# Substitutions in an antibody Fv against a ribonuclease regulator domain

The target was a Regulator of ribonuclease activity B domain-containing protein from Balneolales. All structures and outcomes here were predicted, and none rests on a binding measurement.

Target sequence: MKAINDKGFYPDFGYRPAEPERPIVFYIELYEESSAYYLAARLQKEHWEVNVMPAGSCWILLAHALASPDQQTISDLCDYLSDLSEFYGGSFKRWELNSLS

Starting Fv: VH: QVQLLESGGKLVKPGGSLRLSCAASGFTFSKHTMIWIRQAPGKGLEWISYIITPNDFGIYADSLMGRFTISRDNAKNSLYLQMNSLRTEDTAVYYCARNSGESGDRSLRAGHIDHWGQGTLVTVSS VL: DIVMTQSPLSLPVTPGEPASISCRSSQSLVSFLGRNYLEWYLQKPGQSPQLLIYLASNRASGVPDRFSGSGSGTDFTLKISRVEAEDAGVYYCMQDVDLTYTFGGGTKVEIK

Backbone model:
Amino acid sequence: MKAINDKGFYPDFGYRPAEPERPIVFYIELYEESSAYYLAARLQKEHWEVNVMPAGSCWILLAHALASPDQQTISDLCDYLSDLSEFYGGSFKRWELNSLS
Amino acid sequence: QVQLLESGGKLVKPGGSLRLSCAASGFTFSKHTMIWIRQAPGKGLEWISYIITPNDFGIYADSLMGRFTISRDNAKNSLYLQMNSLRTEDTAVYYCARNSGESGDRSLRAGHIDHWGQGTLVTVSS
Amino acid sequence: DIVMTQSPLSLPVTPGEPASISCRSSQSLVSFLGRNYLEWYLQKPGQSPQLLIYLASNRASGVPDRFSGSGSGTDFTLKISRVEAEDAGVYYCMQDVDLTYTFGGGTKVEIK
């Protein structure tokens, strides 16, 4: 479970997570290299782990978080990333749980 | 004990160049976004640039017009600001600062500027 | 560009009395996460700035509880419930809602 004693992510949504935090990766596609690095800079202000890589004619941004995999948390993170991605000239694609083993 | 120590400030003529350094200690330097902020004599604070990690991508204030370059050397725990085409308006104390928390800790906590150095004075005068 | 406006410019205060400082932004400081990205800094005479408040209302580590921040959107306030001599200095608000940082012009708190 993530420590939230300093106003971490979950208080922003007004609920408590239902499940223990797990590694989650979110996939974002951007059409310009500069857009990918601007989005990476914005996300790093909030302590996402971010990787940027070329993928043919576009750029893929991987955003890693420790978060509860419950339905509400995932939906809120996807909505957040979708809105933020659109602002920076990209689109949110999908998410997945990382293996625990 | 987080410590940031700027150096390299001196008197420079307009049109000249100067490189500022910031020596960091007491934390994992390579995992923190680092920031330059300046303060002209008798004036307020002005953000200049920050550099994210690990890609070392710099973000700059528009007012600099491409004259300044931020960089870092993680092996030396050092942050740099290369200043070119200096103007009298660039006269200021230059502060090195640190963003809170380690980049890539995945916590999703909001970052903030939690530590500032003592500053180094740059004077641009004929 | 986001403009940050502070008032008053100067604030003389008698020790033990409350103080209140206003900061207004030209644009909302609320992000897609619903956070208010507003910070307060104190620069004491002869010193570098130090963080007091982040996310509009959270006290930084080691900051006394006589300091409190409030507000949302475009209108923010820093309050000191009982000013002490060590609180003298210039107070700055700052936004970091986007890729940039913008400081307010500062409020000089003088102890009388």
């Amino acid at each position: 479970m993530k420590a939230i004693n300093d106003k971490g992510f979950y208080p922003d949504f007004g609920y408590r997570p239902a499940e223990p935090e797990r590694p989650i990766v979110f996939y974002i596609e951007l059409y310009e290299e500069s857009s990918a690095y601007y989005l990476a800079a914005r996300l790093q202000k909030e302590h996402w782990e971010v990787n940027v890589m070329p993928a043919g004619s576009c750029w893929i941004l991987l955003a890693h978080a420790l978060a509860s995999p419950d339905q509400q948390t995932i939906s809120d993170l996807c909505d957040y990333l979708s809105d933020l991605s659109e602002f920076y000239g990209g689109s949110f694609k999908r998410w997945e749980l990382n293996s625990l083993s | 004990q987080v410590q940031l120590l700027e150096s390299g400030g001196k008197l420079v003529k307009p049109g000249g160049s100067l490189r500022l350094s910031c020596a960091a200690s007491g934390f994992t330097f390579s995992k923190h976004t680092m920031i330059w902020i300046r303060q002209a004599p008798g004036k307020g604070l002005e953000w200049i640039s920050y550099i994210i990690t690990p890609n070392d991508f710099g973000i700059y204030a528009d007012s600099l017009m491409g004259r300044f370059t931020i960089s870092r050397d993680n092996a030396k725990n050092s942050l740099y600001l290369q200043m070119n085409s200096l103007r009298t308006e660039d006269t200021a104390v230059y502060y090195c600062a640190r963003n809170s928390g380690e980049s890539g800790d995945r916590s999703l906590r909001a970052g903030h500027i939690d530590h500032w150095g003592q500053g180094t004075l740059v004077t641009v005068s004929s | 560009d986001i403009v940050m406006t502070q008032s008053p410019l100067s604030l003389p205060v008698t020790p033990g009395e409350p103080a209140s400082i206003s900061c207004r932004s030209s644009q909302s400081l609320v992000s897609f996460l619903g956070r208010n990205y507003l910070e307060w800094y104190l620069q004491k005479p002869g010193q570098s700035p130090q963080l007091l408040i982040y996310l509009a209302s959270n006290r930084a580590s080691g900051v006394p509880d006589r300091f409190s921040g409030s507000g949302s959107g475009t209108d923010f306030t820093l309050k000191i419930s009982r000013v002490e001599a060590e609180d003298a200095g210039v107070y700055y608000c700052m936004q970091d809602v986007d890729l940039t940082y913008t400081f307010g012009g500062g409020t000089k708190v003088e102890i009388k």

Numbering is sequential along each chain. H: and L: mark the binder's heavy and light chains, and unprefixed residues belong to the target.

In the starting model, CDR-H2 lay against the helix carrying Tyr37, Tyr38 and Ala41. CDR-H3 made backbone hydrogen bonds along Lys45, Glu46 and His47 and reached the strand at His64 to Leu66. CDR-L1 covered the helical patch around Tyr80 and Leu84, while CDR-L3 met Arg42, Lys45 and Tyr88. This design was the first running best.

## 1. H:D105Y/H:R106E/H:L108A/L:D96H

H:Asp105 rested on His47, H:Arg106 formed a salt bridge with Glu49, H:Leu108 packed against Phe9, Trp48 and Ala65, and L:Asp96 grazed Lys45. The substitutions were predicted to make the Fv a much looser binder than the running best. No reliable pose emerged. Placing glutamate near Glu49 and shortening the leucine may both have contributed.

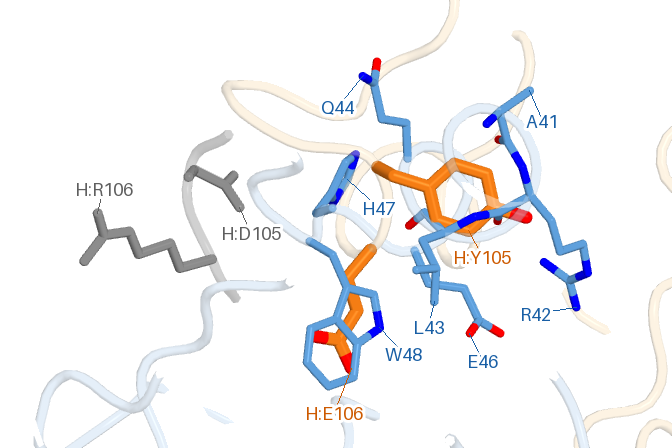
H:R106E and H:D105Y overlaid on the earlier pose near Glu46, His47 and Trp48, with old side chains gray, new ones orange and target residues blue. Throughout, dashed lines are the polar contacts of just the one model drawn; only those that persist from model to model count as bonds in the text.

## 2. H:F57M/H:R106F/L:R35N/L:L99F

H:Phe57 lay on Tyr37 and Tyr38, and L:Leu99 on Tyr38, Arg42 and Tyr88. H:Arg106 paired with Glu49, and L:Arg35 with Asp12 and Glu46. The predicted effect was far weaker binding. The complex could not be placed with confidence, perhaps because the salt bridges were removed while the packing around Tyr38 also changed.

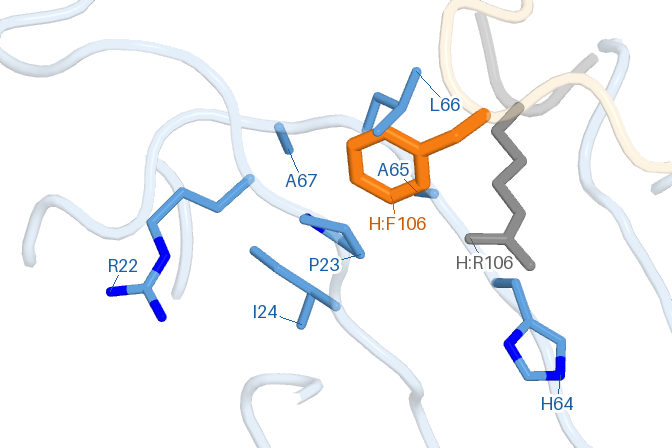
H:R106F overlaid on the earlier pose near Pro23, His64, Ala65 and Leu66.

## 3. H:I59M/H:G104K/H:R109H/L:D96Q

H:Ile59 contacted Tyr38 and Ala41, and H:Arg109 formed a salt bridge with Asp6. H:Gly104 brushed Trp48 and Glu49, as L:Asp96 did Lys45. The set was predicted to hurt binding severely. With no dependable pose, the cause stayed open, although replacing a glycine can restrict the turns a loop makes.

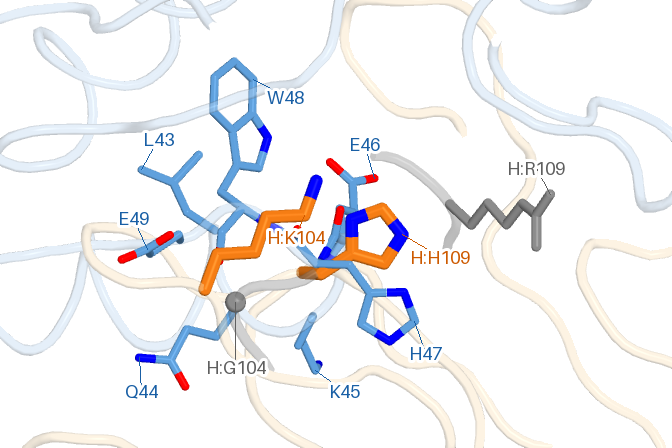
H:R109H and H:G104K overlaid on the earlier pose beside Glu46, His47, Trp48 and Glu49.

## 4. H:F57D/H:S100T/L:F32T/L:R35H

H:Phe57 covered Tyr37 and Tyr38, while L:Phe32 covered Tyr80, Asp83, Leu84 and Phe87. H:Ser100 hydrogen-bonded to His47, and L:Arg35 paired with Asp12 and Glu46. In the prediction, this candidate seemed to bind far less strongly than the running best. Its pose was unresolved. Small polar side chains were probably poor replacements for rings on these aromatic surfaces.

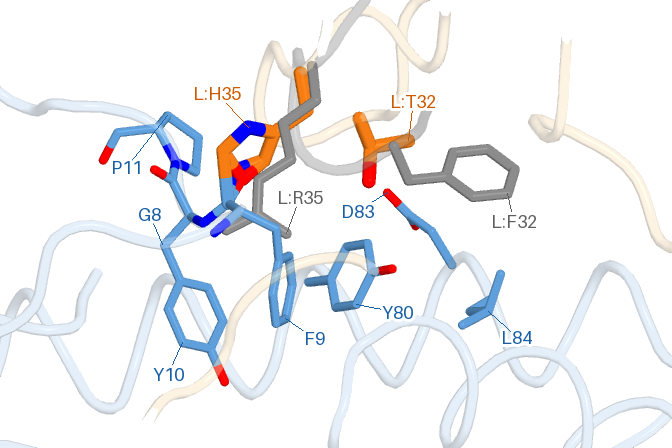
L:F32T and L:R35H near Phe9, Tyr80, Asp83 and Leu84.

## 5. H:G101P/L:L55F

H:Gly101 only skimmed His47, and L:Leu55 in CDR-L2 had no persistent target contact. The candidate was computed to bind much less favorably than the running best and had no trustworthy pose. The old contacts did not explain this, though proline may have distorted CDR-H3.

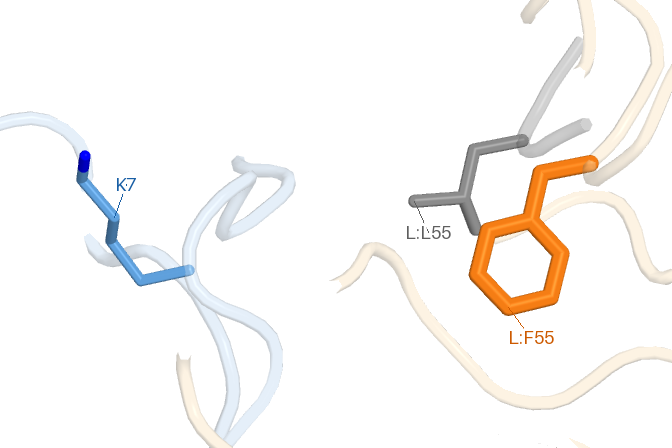
L:L55F shown with Lys7.

## 6. H:N55V/H:I59K/H:S100T/H:D105Y

H:Asn55 sat against Tyr37 and H:Ile59 against Tyr38 and Ala41, while H:Ser100 and H:Asp105 both touched His47. Predicted binding afterward was much weaker. No pose was reliable, but a charged lysine may have suited the nonpolar site of H:Ile59 badly.

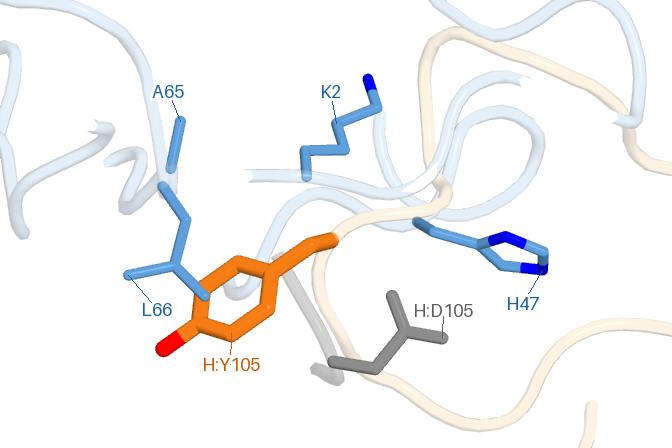
H:D105Y overlaid on the earlier pose near His47, Ala65 and Leu66.

## 7. H:P54V/H:N55G/H:R106W/H:S107R

H:Pro54 grazed Gln44, and H:Asn55 lay on Tyr37. H:Arg106 paired with Glu49 and packed along His64 to Leu66, while H:Ser107 bonded backbone to backbone with His47. These substitutions were predicted to make the Fv a tighter binder, and all were carried forward in a new running best.

The pose shifted. H:Val54 packed on Tyr37 and Val50, while H:Gly55 kept only slight contact with Tyr37. H:Trp106 lay against Phe13, Tyr15, Trp48, Ala65, Ala67 and Leu77 and hydrogen-bonded to the Leu66 backbone. H:Arg107 met Tyr15 and formed a salt bridge with Glu21. Broader hydrophobic packing and the new charge pair plausibly outweighed the lost Glu49 bridge, though no single substitution could be credited.

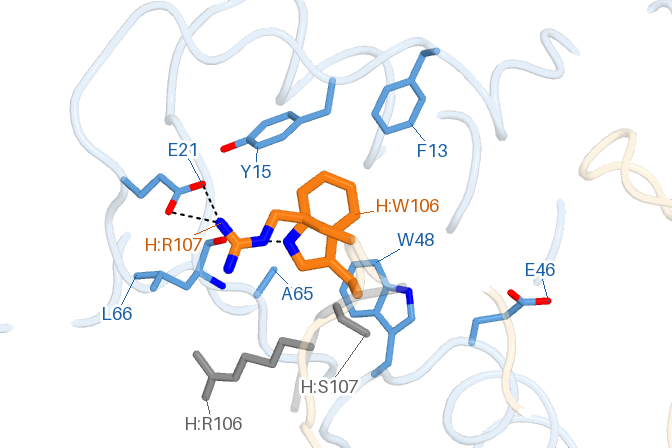
H:R106W and H:S107R among Phe13, Tyr15, Glu21, Trp48 and Leu66, with the old binder overlaid on the new pose.

## 8. H:L108I/L:G34A

In the running best, H:Leu108 rested on His47, and L:Gly34 brushed Phe9 and Pro11. The expected effect was binding neither stronger nor weaker, so the pair was not kept. In a shifted pose, H:Ile108 packed on Glu46, Trp48 and Ala65, and L:Ala34 grazed Ala3. Isoleucine apparently served about as well as the similarly sized leucine.

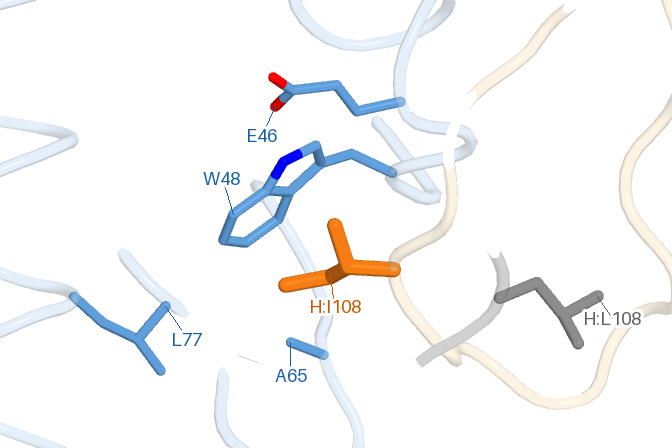
H:L108I near Glu46, Trp48, Ala65 and Leu77, with the old binder overlaid on the new pose.

## 9. H:F57L/H:I59T/L:F32L/L:Y37F

H:Phe57 touched Ser34, Tyr37 and Tyr38, and H:Ile59 touched Tyr38. L:Phe32 spanned Phe9 and the Tyr80 to Phe87 patch, and L:Tyr37 hydrogen-bonded to Glu46. The set was computed to hurt binding greatly. No credible pose was found. Losing the rings and the hydroxyl that bonded Glu46 may have loosened several sites at once.

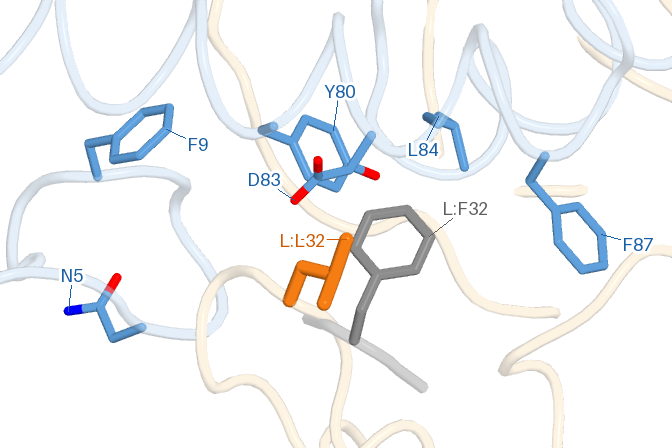
L:F32L beside Phe9, Tyr80, Leu84 and Phe87.

## 10. H:F57W/H:D105L/H:R107S/L:F32Y

H:Phe57 and L:Phe32 occupied their aromatic patches, H:Asp105 made a backbone bond with His47, and H:Arg107 paired with Glu21. The modelled candidate seemed to bind far less strongly than the running best.

The pose moved. H:Trp57 kept the old contacts and added Glu33, H:Leu105 met Pro23 and His64, and H:Ser107 bonded to His47. L:Tyr32 retained only Tyr80 and Leu84. The missing Glu21 bridge and this narrower packing were plausible causes.

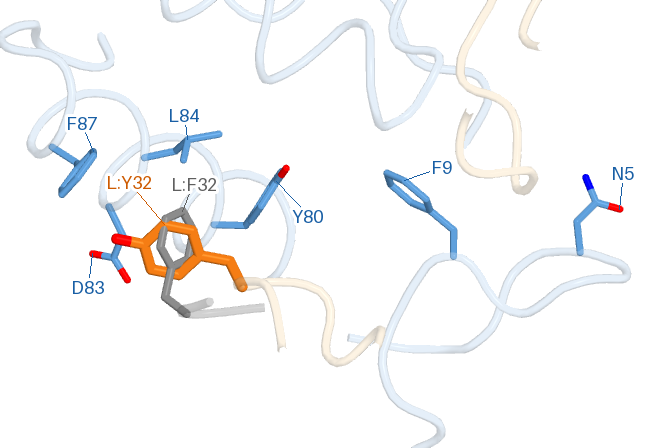
L:F32Y beside Tyr80, Asp83, Leu84 and Phe87.

## 11. L:F32L/L:L99R

L:Phe32 reached from Phe9 across Tyr80 to Phe87, and L:Leu99 nestled among Tyr38, Arg42 and Tyr88. The candidate was predicted to bind less favorably than the running best. In the altered pose, L:Leu32 lost Phe9 and Phe87, and L:Arg99 kept only Tyr38. Leucine was probably too small to span the patch, and arginine may have been repelled by Arg42.

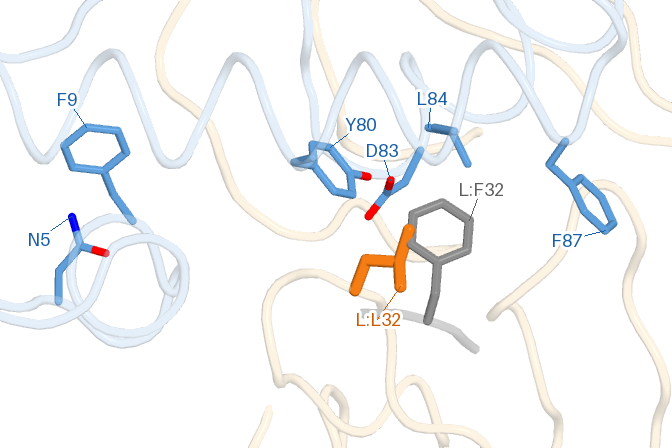
L:F32L shown with Phe9, Tyr80, Asp83, Leu84 and Phe87.

## 12. H:I59M/L:V97W

H:Ile59 packed on Tyr38, and L:Val97 lightly touched Arg42 and Lys45. Expected binding after these substitutions was much weaker. H:Met59 still met Tyr38, while L:Trp97 reached Phe87 and made a backbone hydrogen bond to Arg42. These local contacts did not explain the loss, though the added bulk may have driven the accompanying shift in pose.

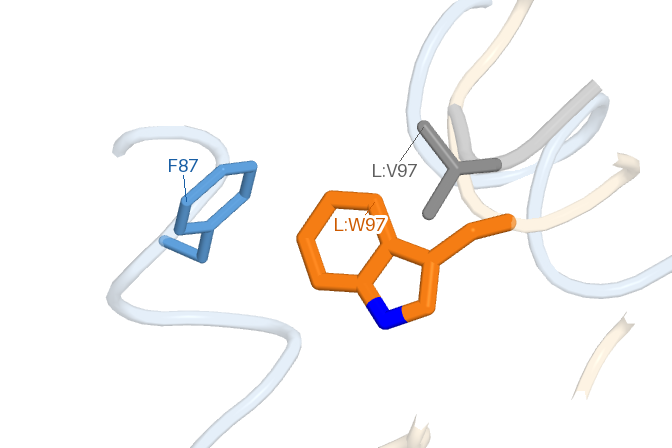
L:V97W next to Phe87.

## 13. H:F57R/H:I59V/H:A110V/L:R35K

H:Phe57 and H:Ile59 shared Tyr38, H:Ala110 skimmed Lys45 to His47, and L:Arg35 paired with Glu46. The substitutions were expected to make the Fv a looser binder than the running best.

As the pose changed, H:Arg57 gained a salt bridge with Glu33 but left Tyr38. H:Val59 stayed on Tyr38, H:Val110 met Phe9, and L:Lys35 merely grazed Pro11. The new charge pair apparently did not make up for the lost ring packing and Glu46 contact.

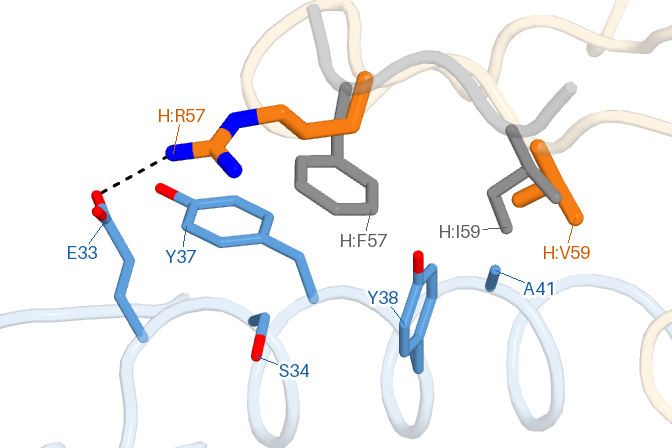
H:F57R and H:I59V near Glu33, Tyr37, Tyr38 and Ala41.

## 14. H:A110H/L:D98P

H:Ala110 lay lightly along Lys45 to His47, and L:Asp98 hydrogen-bonded to Tyr88 and, through its backbone, to Lys45. The computed effect was much weaker binding. In a shifted pose, H:His110 packed on Lys45 and bonded to its backbone. L:Pro98 kept the Lys45 bond but lost Tyr88. That loss, or strain from proline, may have contributed.

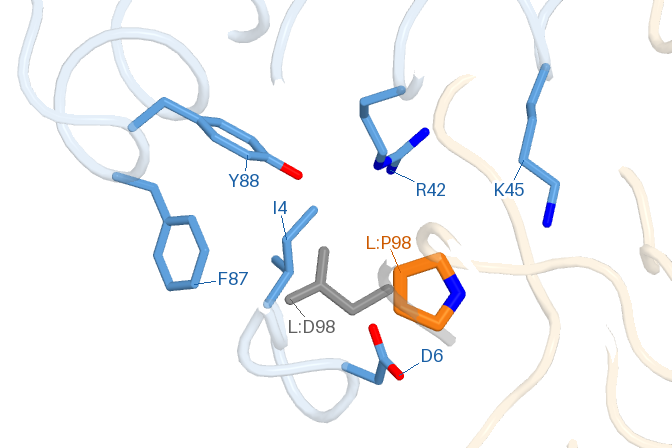
L:D98P near Arg42, Lys45, Phe87 and Tyr88.

## 15. H:T53Q/H:D105N/L:F32Y/L:D98F

H:Thr53 hydrogen-bonded to Gln44, H:Asp105 to His47, and L:Asp98 to Lys45 and Tyr88, while L:Phe32 covered the Tyr80 patch. The set was predicted to hurt binding badly.

The pose shifted, with H:Gln53 keeping only a backbone bond and packing at Gln44, and H:Asn105 resting on His47. L:Phe98 turned to Arg42 and Phe87, and L:Tyr32 touched only Asp83. As in candidate 10, tyrosine covered less of the patch, suggesting that its hydroxyl fitted poorly.

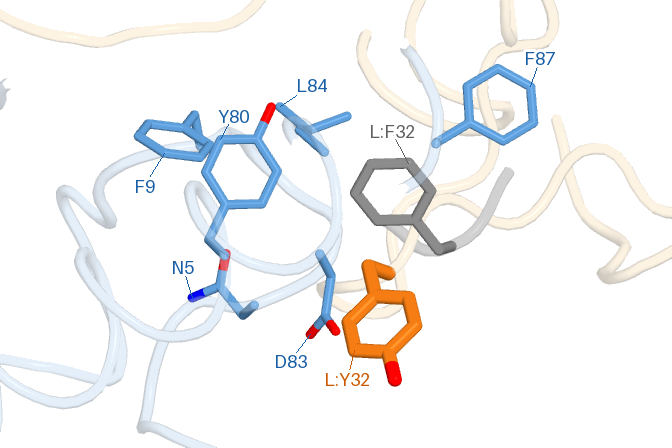
L:F32Y shown with Phe9, Tyr80, Asp83, Leu84 and Phe87.

## 16. H:G111T/L:S31N

H:Gly111 bonded backbone to backbone with Lys45, and L:Ser31 brushed Phe9 and Arg42. In the prediction, this candidate seemed to bind more strongly than the running best, and both substitutions were kept.

H:Thr111 preserved the backbone bond, added a side-chain bond to the Lys45 backbone, and packed on Lys45 and His47. L:Asn31 hydrogen-bonded to Glu46. Together, these compact polar side chains probably gripped the end of the helix more fully. The pose shifted and H:Trp106 left Phe13 and Tyr15, so those contacts appeared dispensable.

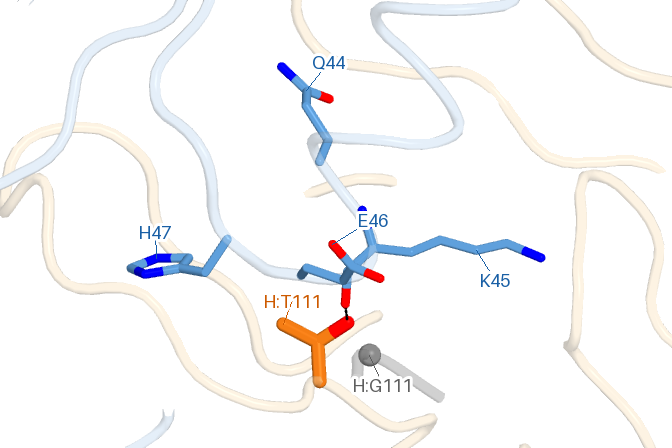
H:G111T beside Gln44, Lys45, Glu46 and His47.

## The overall best design

Candidate 16 was the overall best, carrying H:P54V/H:N55G/H:R106W/H:S107R/H:G111T/L:S31N. Its predicted binding was far better than that of the start, and its interface was modelled with confidence.

Final Fv: VH: QVQLLESGGKLVKPGGSLRLSCAASGFTFSKHTMIWIRQAPGKGLEWISYIITVGDFGIYADSLMGRFTISRDNAKNSLYLQMNSLRTEDTAVYYCARNSGESGDWRLRATHIDHWGQGTLVTVSS VL: DIVMTQSPLSLPVTPGEPASISCRSSQSLVNFLGRNYLEWYLQKPGQSPQLLIYLASNRASGVPDRFSGSGSGTDFTLKISRVEAEDAGVYYCMQDVDLTYTFGGGTKVEIK

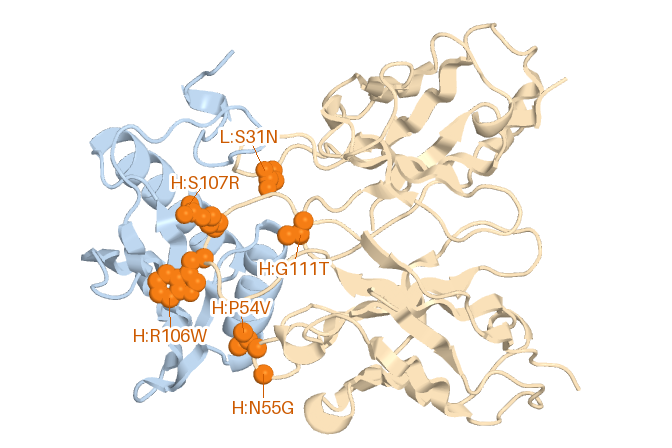
The final complex, with the target pale blue, the binder pale orange and side chains that differ from the start as orange spheres.

## What the target wants

The predictions favored hydrophobic cover on the helices: H:Phe57 and H:Ile59 around Tyr37 and Tyr38, H:Val54 between Tyr37 and Val50, L:Leu99 between Tyr38 and Tyr88, and L:Phe32 across Tyr80, Leu84 and Phe87. In CDR-H3, they favored tryptophan at H:106 against Pro23, His64 and Ala65, a positive charge at H:107 facing Glu21, and leucine or isoleucine at H:108 near Trp48.

Around Gln44 to His47, they favored backbone pairing and hydrogen-bonding side chains. H:Thr53 served Gln44, H:Thr111 served Lys45, and L:Asn31 and L:Tyr37 served Glu46, while L:Asp98 bonded to nearby Tyr88.

The predictions disfavored candidates that replaced H:Phe57 or L:Phe32, put a charge at H:59 or L:99, introduced proline at H:101 or L:98, or added bulk at L:97. Every substitution came with others, so these preferences remain inferences from combinations.